Researcher: The surface this binder covers combines an exposed strand edge, the face of a helix and some neighbouring strand and loop residues. It belongs to a TrmB N-terminal domain-containing transcription regulator from an unclassified Absiella. The binder is a nanobody, numbered sequentially along its chain rather than by an antibody scheme.

Target: MAKCRKSAEKVPESDNGLLKSVGNYIKVELTKQQQIIYKRIVEKGEVTTVEVENLLGVKQRRARAILKEMIDKNIITRIGASKNTRYILKETNH

Starting nanobody: EVQLVESGGGLVQPGGSLRLSCAASGVTSSDNAMGWFRQAPGKGREFVATHSISGGGGRTNYADSVKGRFTISRDNAGNSVYLQMNSLRAEDTAVYYCLFTLFDPDDSPFVSYYWGQGTQVTVSS

Predicted structure:
Amino acid sequence: MAKCRKSAEKVPESDNGLLKSVGNYIKVELTKQQQIIYKRIVEKGEVTTVEVENLLGVKQRRARAILKEMIDKNIITRIGASKNTRYILKETNH
Amino acid sequence: EVQLVESGGGLVQPGGSLRLSCAASGVTSSDNAMGWFRQAPGKGREFVATHSISGGGGRTNYADSVKGRFTISRDNAGNSVYLQMNSLRAEDTAVYYCLFTLFDPDDSPFVSYYWGQGTQVTVSS
Repeated sequence: MAKCRKSAEKVPESDNGLLKSVGNYIKVELTKQQQIIYKRIVEKGEVTTVEVENLLGVKQRRARAILKEMIDKNIITRIGASKNTRYILKETNH
Repeated sequence: EVQLVESGGGLVQPGGSLRLSCAASGVTSSDNAMGWFRQAPGKGREFVATHSISGGGGRTNYADSVKGRFTISRDNAGNSVYLQMNSLRAEDTAVYYCLFTLFDPDDSPFVSYYWGQGTQVTVSS
């Protein structure tokens, strides 16, 4: 494999809210609760609102608020259209 | 600075196999996860598999669509992750991206993760 592709992808530069994306690297400031959710998403590929409720010991409204903050920080995105809503890591290289 | 180098993609017939590799350089030993996500044309990114190291133990997880067909593994040094893909189907056609992230236990308010450049897997009869 050629070595000239150290950081080859298109990069959005002006992410409003937290940290700028540079190349294939993302760095974001998260609360302790958000870090717990982040770790779950990395380990399982996704998380649901119910899983966040159980993971943090919080009710649905609180779980949704925490997830909304993570969306506003551009670290996760919501997928699914109905009762199967899930949250995954956001792609920033596309 | 972490650098990810992906390889192993290609064109293969249904029922065939490929092995993807992702090598991370610049990594310090700590709690981390490496894994694979994929994106087919016109679709959102889909989780495939992860291998996480936390508390001295390794854990794997797979998307339901690939269980029994794909196997994720790490080399002994923990700096490379592999995805053995068997019994490939047309539906597995996608760009496969390597993910690397560190879990920082030292009260850092930041998390960091890296995506690879992607490697194309095409399963075509």

How does it sit?

Modeller: Its CDR3 pairs backbone to backbone with the target strand around I26 and V28. CDR2, the framework and more of CDR3 cover the target helix from Q35 to K44. Every structure and binding change here is a computational prediction, not a measurement. Each variant is built on, and compared with, the best design so far, the incumbent.

Researcher: Would T50L, in CDR2, bind better or worse than the starting design?

Modeller: Worse, by prediction. Threonine hydrogen-bonds to the backbone of target E43. Leucine leans on target V42 and E43 but cannot make that bond, and binder N61 loses its own bond to the same backbone. The spot seems to suit something small and polar.

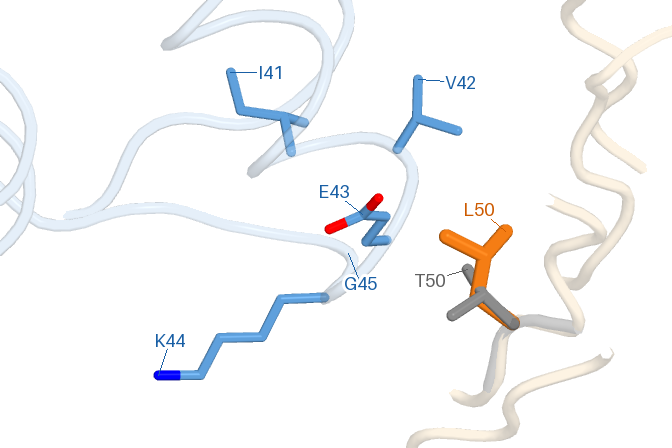
T50L beside target V42 and E43, with the old side chain gray, the new one orange and target residues blue. Only one of the repeated predictions is pictured each time, with dashes for its possible hydrogen bonds; the text follows the consensus of the predictions, so the two can differ.

Researcher: Suppose we swap in S108V, in CDR3. Is that an upgrade?

Modeller: No, a predicted downgrade. The serine's backbone hydrogen-bonds to target Q35, whereas valine finds no lasting contact. The binder repositions, and its V111 also leaves Q35. A branched side chain may disfavor the loop shape that bond needs.

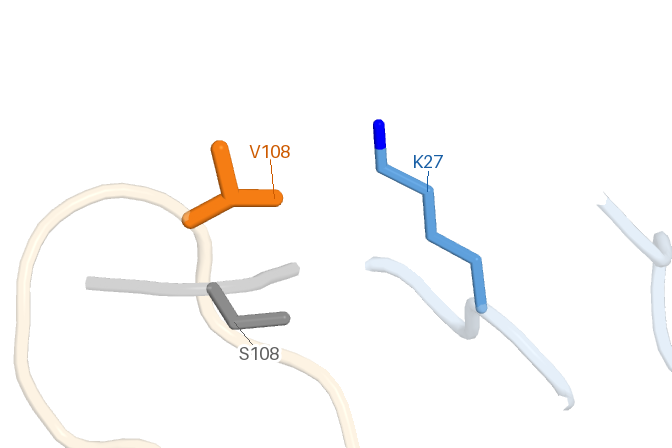
S108V with target K27.

Researcher: Tell me plainly whether S112V helps or harms.

Modeller: Neither, really, in the model, so serine stays. This CDR3 residue gives up a hydrogen bond to target Y25, while valine rests against both Y25 and K27 in an altered pose. The added packing may offset the lost bond.

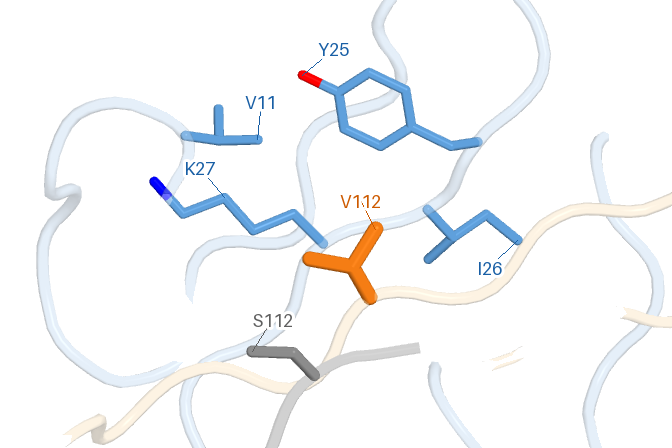
S112V with target Y25, I26 and K27.

Researcher: Should I expect Y114H to leave binding intact, or change it?

Modeller: Expect it intact, which is no reason to adopt it. Either ring at this CDR3 position lies against target Y25. The binder moves and its S112 loses the hydrogen bond to Y25, at no apparent cost.

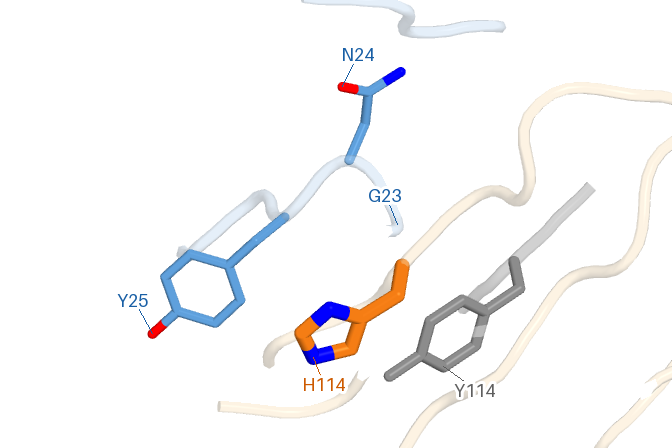
Y114H with target N24 and Y25.

Researcher: True or false: S54I, in CDR2, would boost affinity.

Modeller: True, predicted affinity goes up, and this variant becomes the incumbent. Serine's hydrogen bond to target K39 gives way to isoleucine packing against that residue, whose long carbon stem can suit a nonpolar partner. Binder R59 also gains a salt bridge to target E43. Either could contribute.

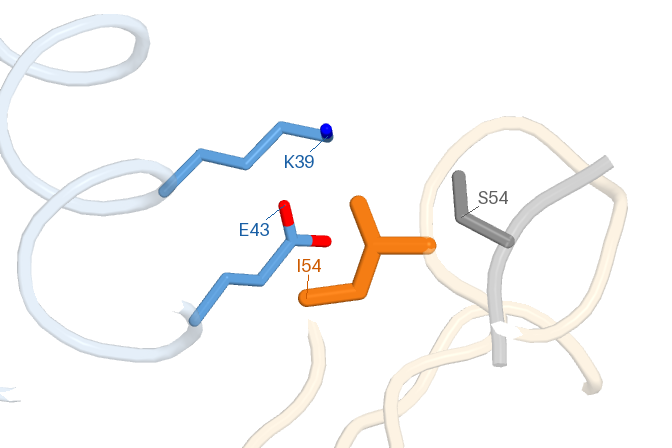
S54I with target K39 and E43.

Researcher: Does S112F come out better or worse than the incumbent?

Modeller: Neither; it is modelled as about the same and is set aside. Like valine, phenylalanine trades the hydrogen bond to target Y25 for contact with Y25 and K27, and the binder resettles. The position appears tolerant of size.

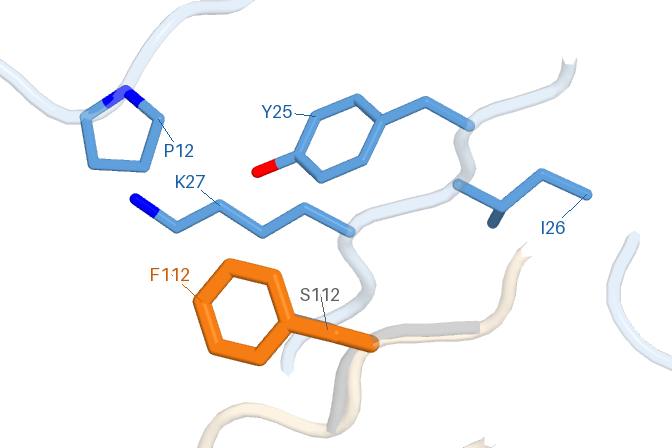
S112F with target Y25 and K27.

Researcher: Would Y113L, in CDR3, be an upgrade?

Modeller: Yes, a predicted upgrade, and we carry it forward. The backbone bond to target I26 survives, as does packing with I26 and I75. Leucine leaves target Y38 and reaches L89, while binder T101 now settles against Y38. A smaller aliphatic side chain probably fits this hydrophobic patch more comfortably, even though binder S112 loses its hold on target Y25.

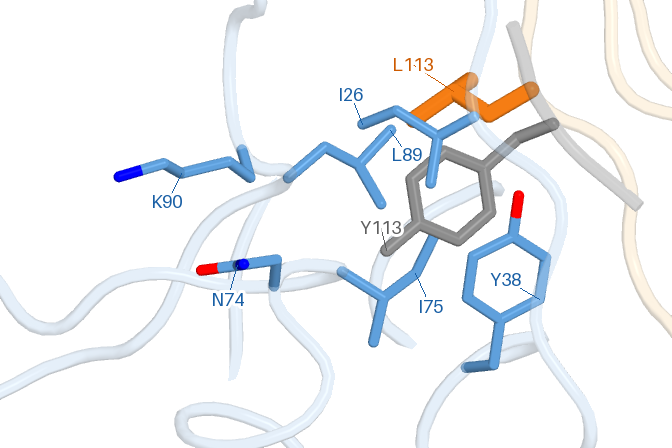
Y113L with target I26, Y38, I75 and L89.

Researcher: Does F110G help or harm?

Modeller: Neither, as computed, so phenylalanine stays. Its ring spreads over target K27, V28 and E29 from CDR3. Glycine forfeits that but makes a backbone hydrogen bond to target Q35. In the rearranged complex, binder D31 forms a salt bridge with target K39, while binder F47 leaves target K44 and G45. The tie may reflect compensation rather than an idle ring.

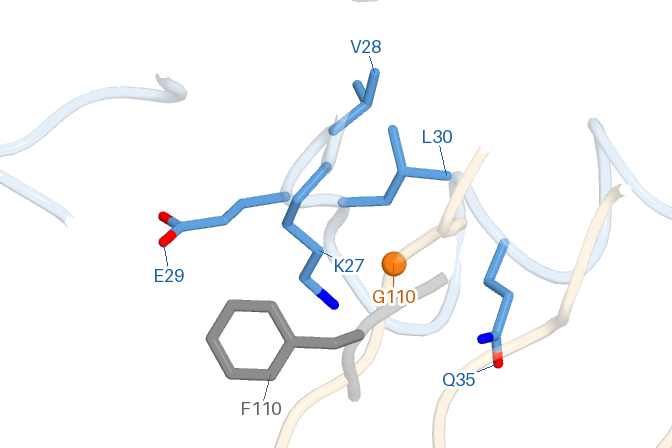
F110G with target K27, V28, E29 and Q35.

Researcher: Should L113F leave binding intact, or change it?

Modeller: Change it for the worse, the model says. Phenylalanine keeps the backbone bond to target I26 but exchanges I75 for Y38, and binder T101 loses both its hydrogen bond and its packing with Y38. Since tyrosine also trails leucine here, I infer that a ring competes with T101 for room.

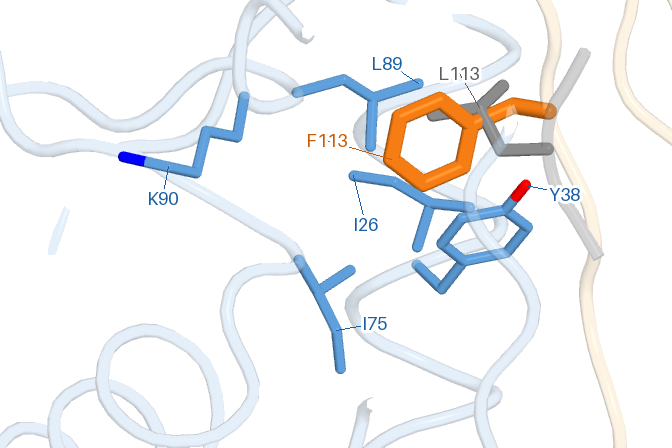
L113F with target I26, Y38, I75 and L89.

Researcher: True or false: R59K, in CDR2, would raise affinity.

Modeller: False; predicted affinity stays level, and arginine remains. Both residues form a salt bridge with target E43 while sitting close to the like charge of target K39. Either positive group seems to serve.

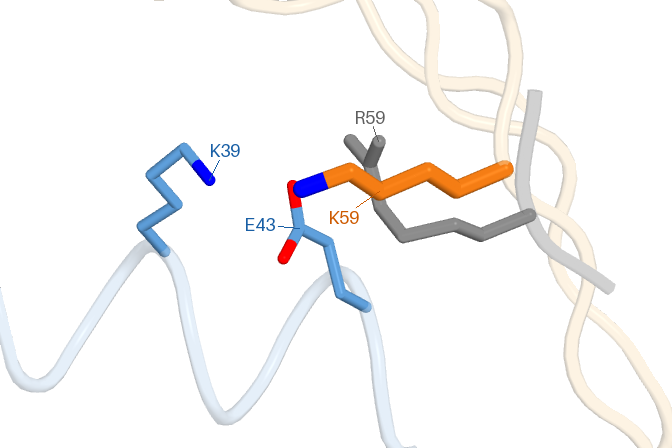
R59K with target K39 and E43.

Researcher: Take T50H, F103H, V111Y and Y114T together. Better or worse than the incumbent?

Modeller: Far worse, by prediction. In the incumbent, T50 bonds to the backbone of target V42, F103 covers target Q35 and Y38, V111 nestles against target L30 and Y38, and Y114 meets target Y25. The variant cannot be placed reliably, so there are no new contacts to read. Crowding at 50 or 111 is plausible, but no single swap can be blamed.

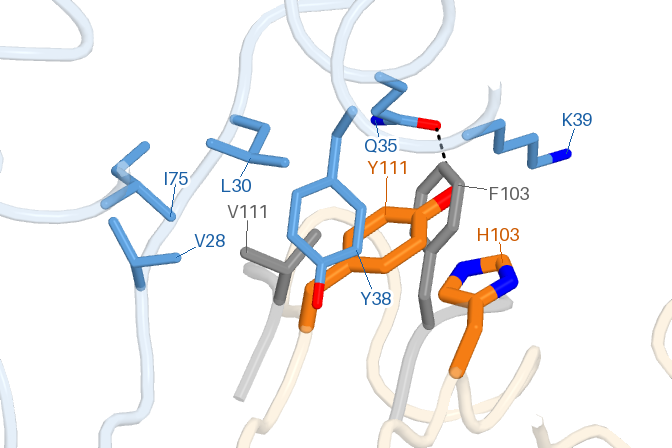
V111Y and F103H with target V28, L30, Q35 and Y38.

Researcher: Suppose T50K goes in alone. An upgrade?

Modeller: No, a downgrade in the model. Lysine keeps a hydrogen bond to the backbone of target V42 and adds packing there, but the binder is displaced. Its F47 leaves target K44 and G45, and its S52 loses a bond to target E43. With leucine also faring worse, size looks a likelier problem than hydrogen bonding alone.

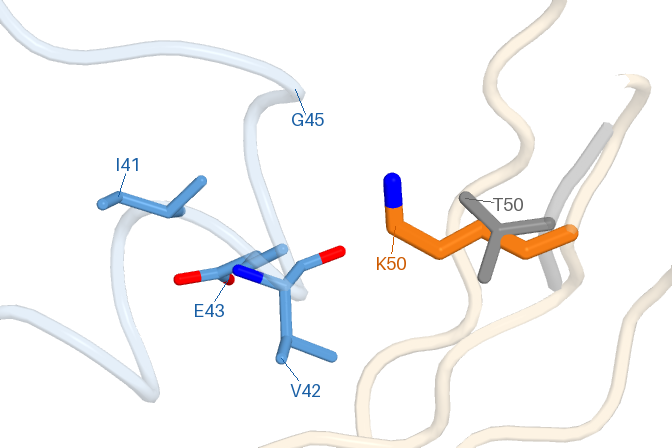
T50K with target V42, E43 and G45.

Researcher: Plainly, does P109K in CDR3 help or harm?

Modeller: It is predicted to help, and takes over as incumbent. Both residues touch target E29 and pair through the backbone with target L30, so the local contacts don't explain the gain. A positive charge near E29 may be favorable, though no salt bridge appears. Elsewhere, binder W115 picks up target K90, and binder S52 lets go of target E43.

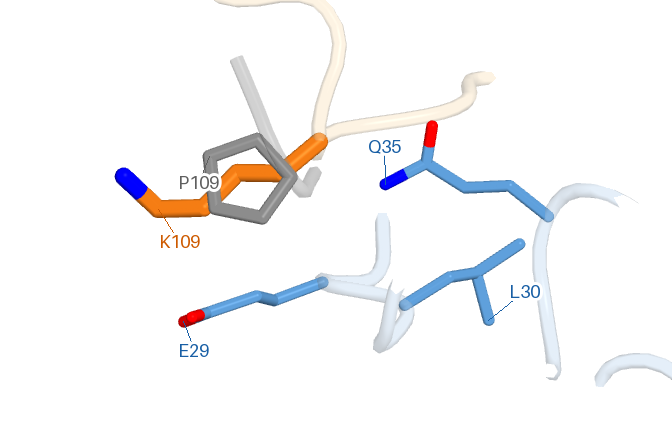
P109K with target E29, L30 and Q35.

Researcher: Should I expect V111L, in CDR3, to preserve binding or change it?

Modeller: Expect a large change for the worse. Leucine retains valine's backbone bond to target V28 and its packing with L30 and Y38, and even adds packing with V28. But binder L113 comes away from target I75 and L89. Perhaps the longer side chain wedges the neighbouring strand outward, or valine's branching better supports a strand. The contacts alone hardly explain so large a drop.

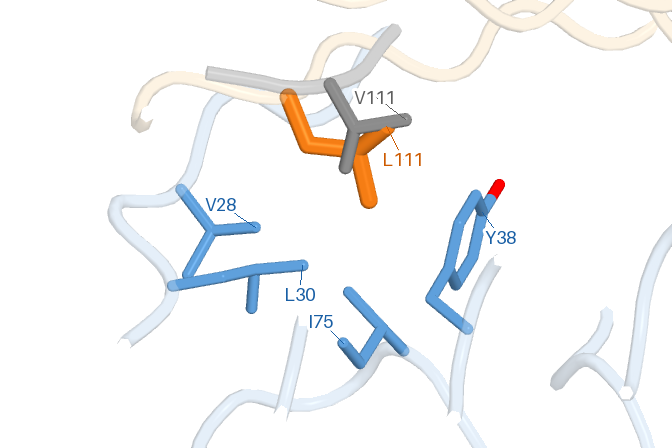
V111L with target V28, L30, Y38 and I75.

Researcher: True or false: A33I, F103R, K109R and S112K together would boost affinity.

Modeller: True, computed affinity rises, and all four enter the incumbent. In CDR1, alanine only grazes target V42, whereas I33 sits against V42 and E43. R109 adds a salt bridge to target E29, and K112 lies along target Y25 and K27. R103 only brushes target Q35, giving up phenylalanine's packing with Q35, Y38 and K39. The framework also gains hydrogen bonds to target E91, while binder L113 leaves target I75. Which swap deserves the credit is unresolved.

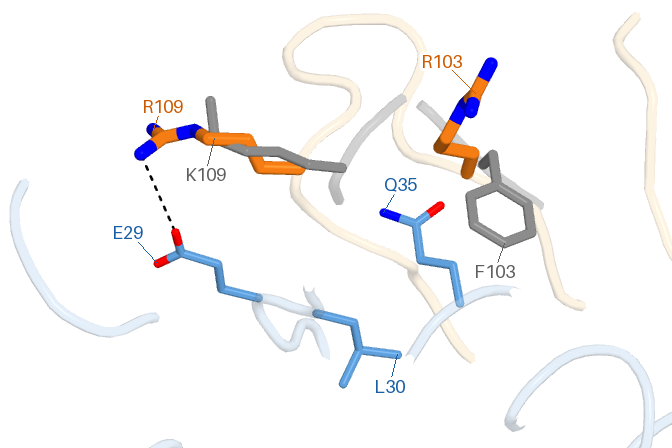
K109R and F103R with target E29, L30 and Q35.

Researcher: Would L99K, at the base of CDR3, bind better or worse?

Modeller: It is predicted to bind far worse. Leucine makes only glancing contact with target V42 and L89, yet with lysine no dependable binding arrangement emerges. A charge may be costly between those hydrophobic residues, or may disturb the base of the loop.

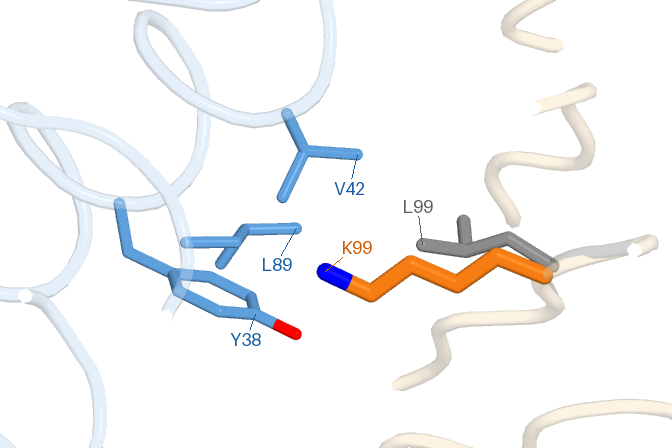
L99K with target Y38, V42 and L89, the variant overlaid on the incumbent's pose.

Researcher: Is T101W, in CDR3, an upgrade?

Modeller: No, more of a wash in the prediction, so threonine stays. Tryptophan keeps the packing with target Y38 and V42 and extends to K39, but loses the hydrogen bond to Y38. The extra surface may just repay that loss.

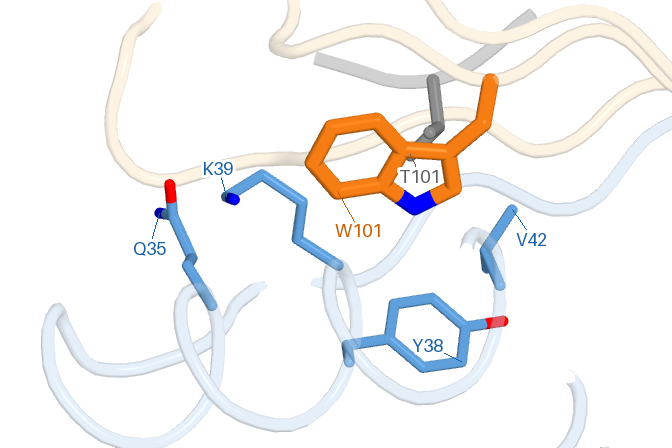
T101W with target Y38, K39 and V42.

Researcher: Does L99E help or harm?

Modeller: It harms predicted binding severely and is dropped. Glutamate replaces the leucine lying near target V42 and L89, and again the model cannot settle on a complex. Opposite charges fare alike, which suggests this site needs a nonpolar residue, however light its contacts look.

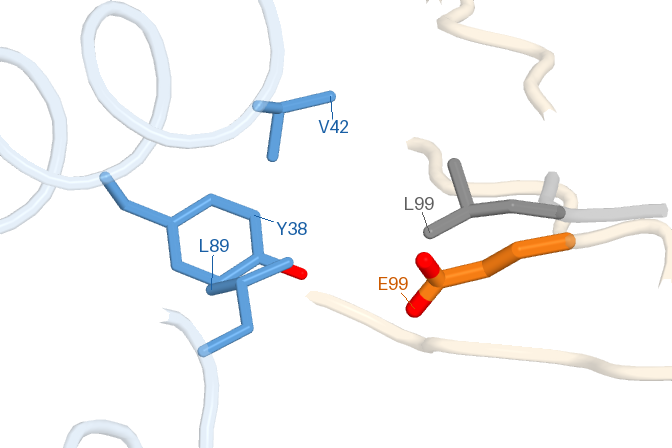
L99E with target Y38, V42 and L89.

Researcher: Which design comes out best overall?

Modeller: The one carrying A33I, S54I, F103R, P109R, S112K and Y113L. It is predicted to bind far better than the start, with a confidently modelled interface.

Final nanobody: EVQLVESGGGLVQPGGSLRLSCAASGVTSSDNIMGWFRQAPGKGREFVATHSIIGGGGRTNYADSVKGRFTISRDNAGNSVYLQMNSLRAEDTAVYYCLFTLRDPDDSRFVKLYWGQGTQVTVSS

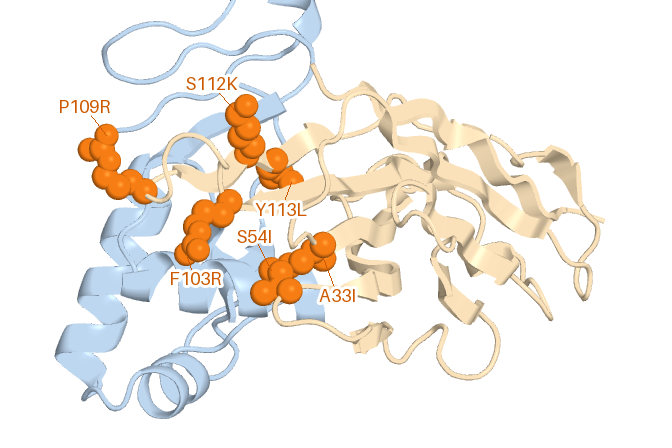
The final complex, with the target pale blue, the binder pale orange and side chains that differ from the start as orange spheres.

Researcher: So what does this target want from a binder?

Modeller: The predictions favor a CDR3 whose backbone at 109, 111 and 113 pairs with target L30, V28 and I26. They prefer compact hydrophobic side chains there, valine at 111 and leucine at 113, along with a positive residue at 109 beside target E29 and serine at 108 by target Q35.

Over the helix, they favor small, polar threonine at binder position 50, isoleucine at 54 against target K39, and leucine at 99 near target V42 and L89. Arginine or lysine at 59 pairs with target E43. Isoleucine at 33, arginine at 103 and lysine at 112 are supported only as part of a group. Binder positions 101, 110, 112 and 114 tolerate the single swaps tried without improving.

The things to avoid, on these predictions, are charge at 99, larger side chains at 50 or 111, an aromatic ring at 113 and valine at 108.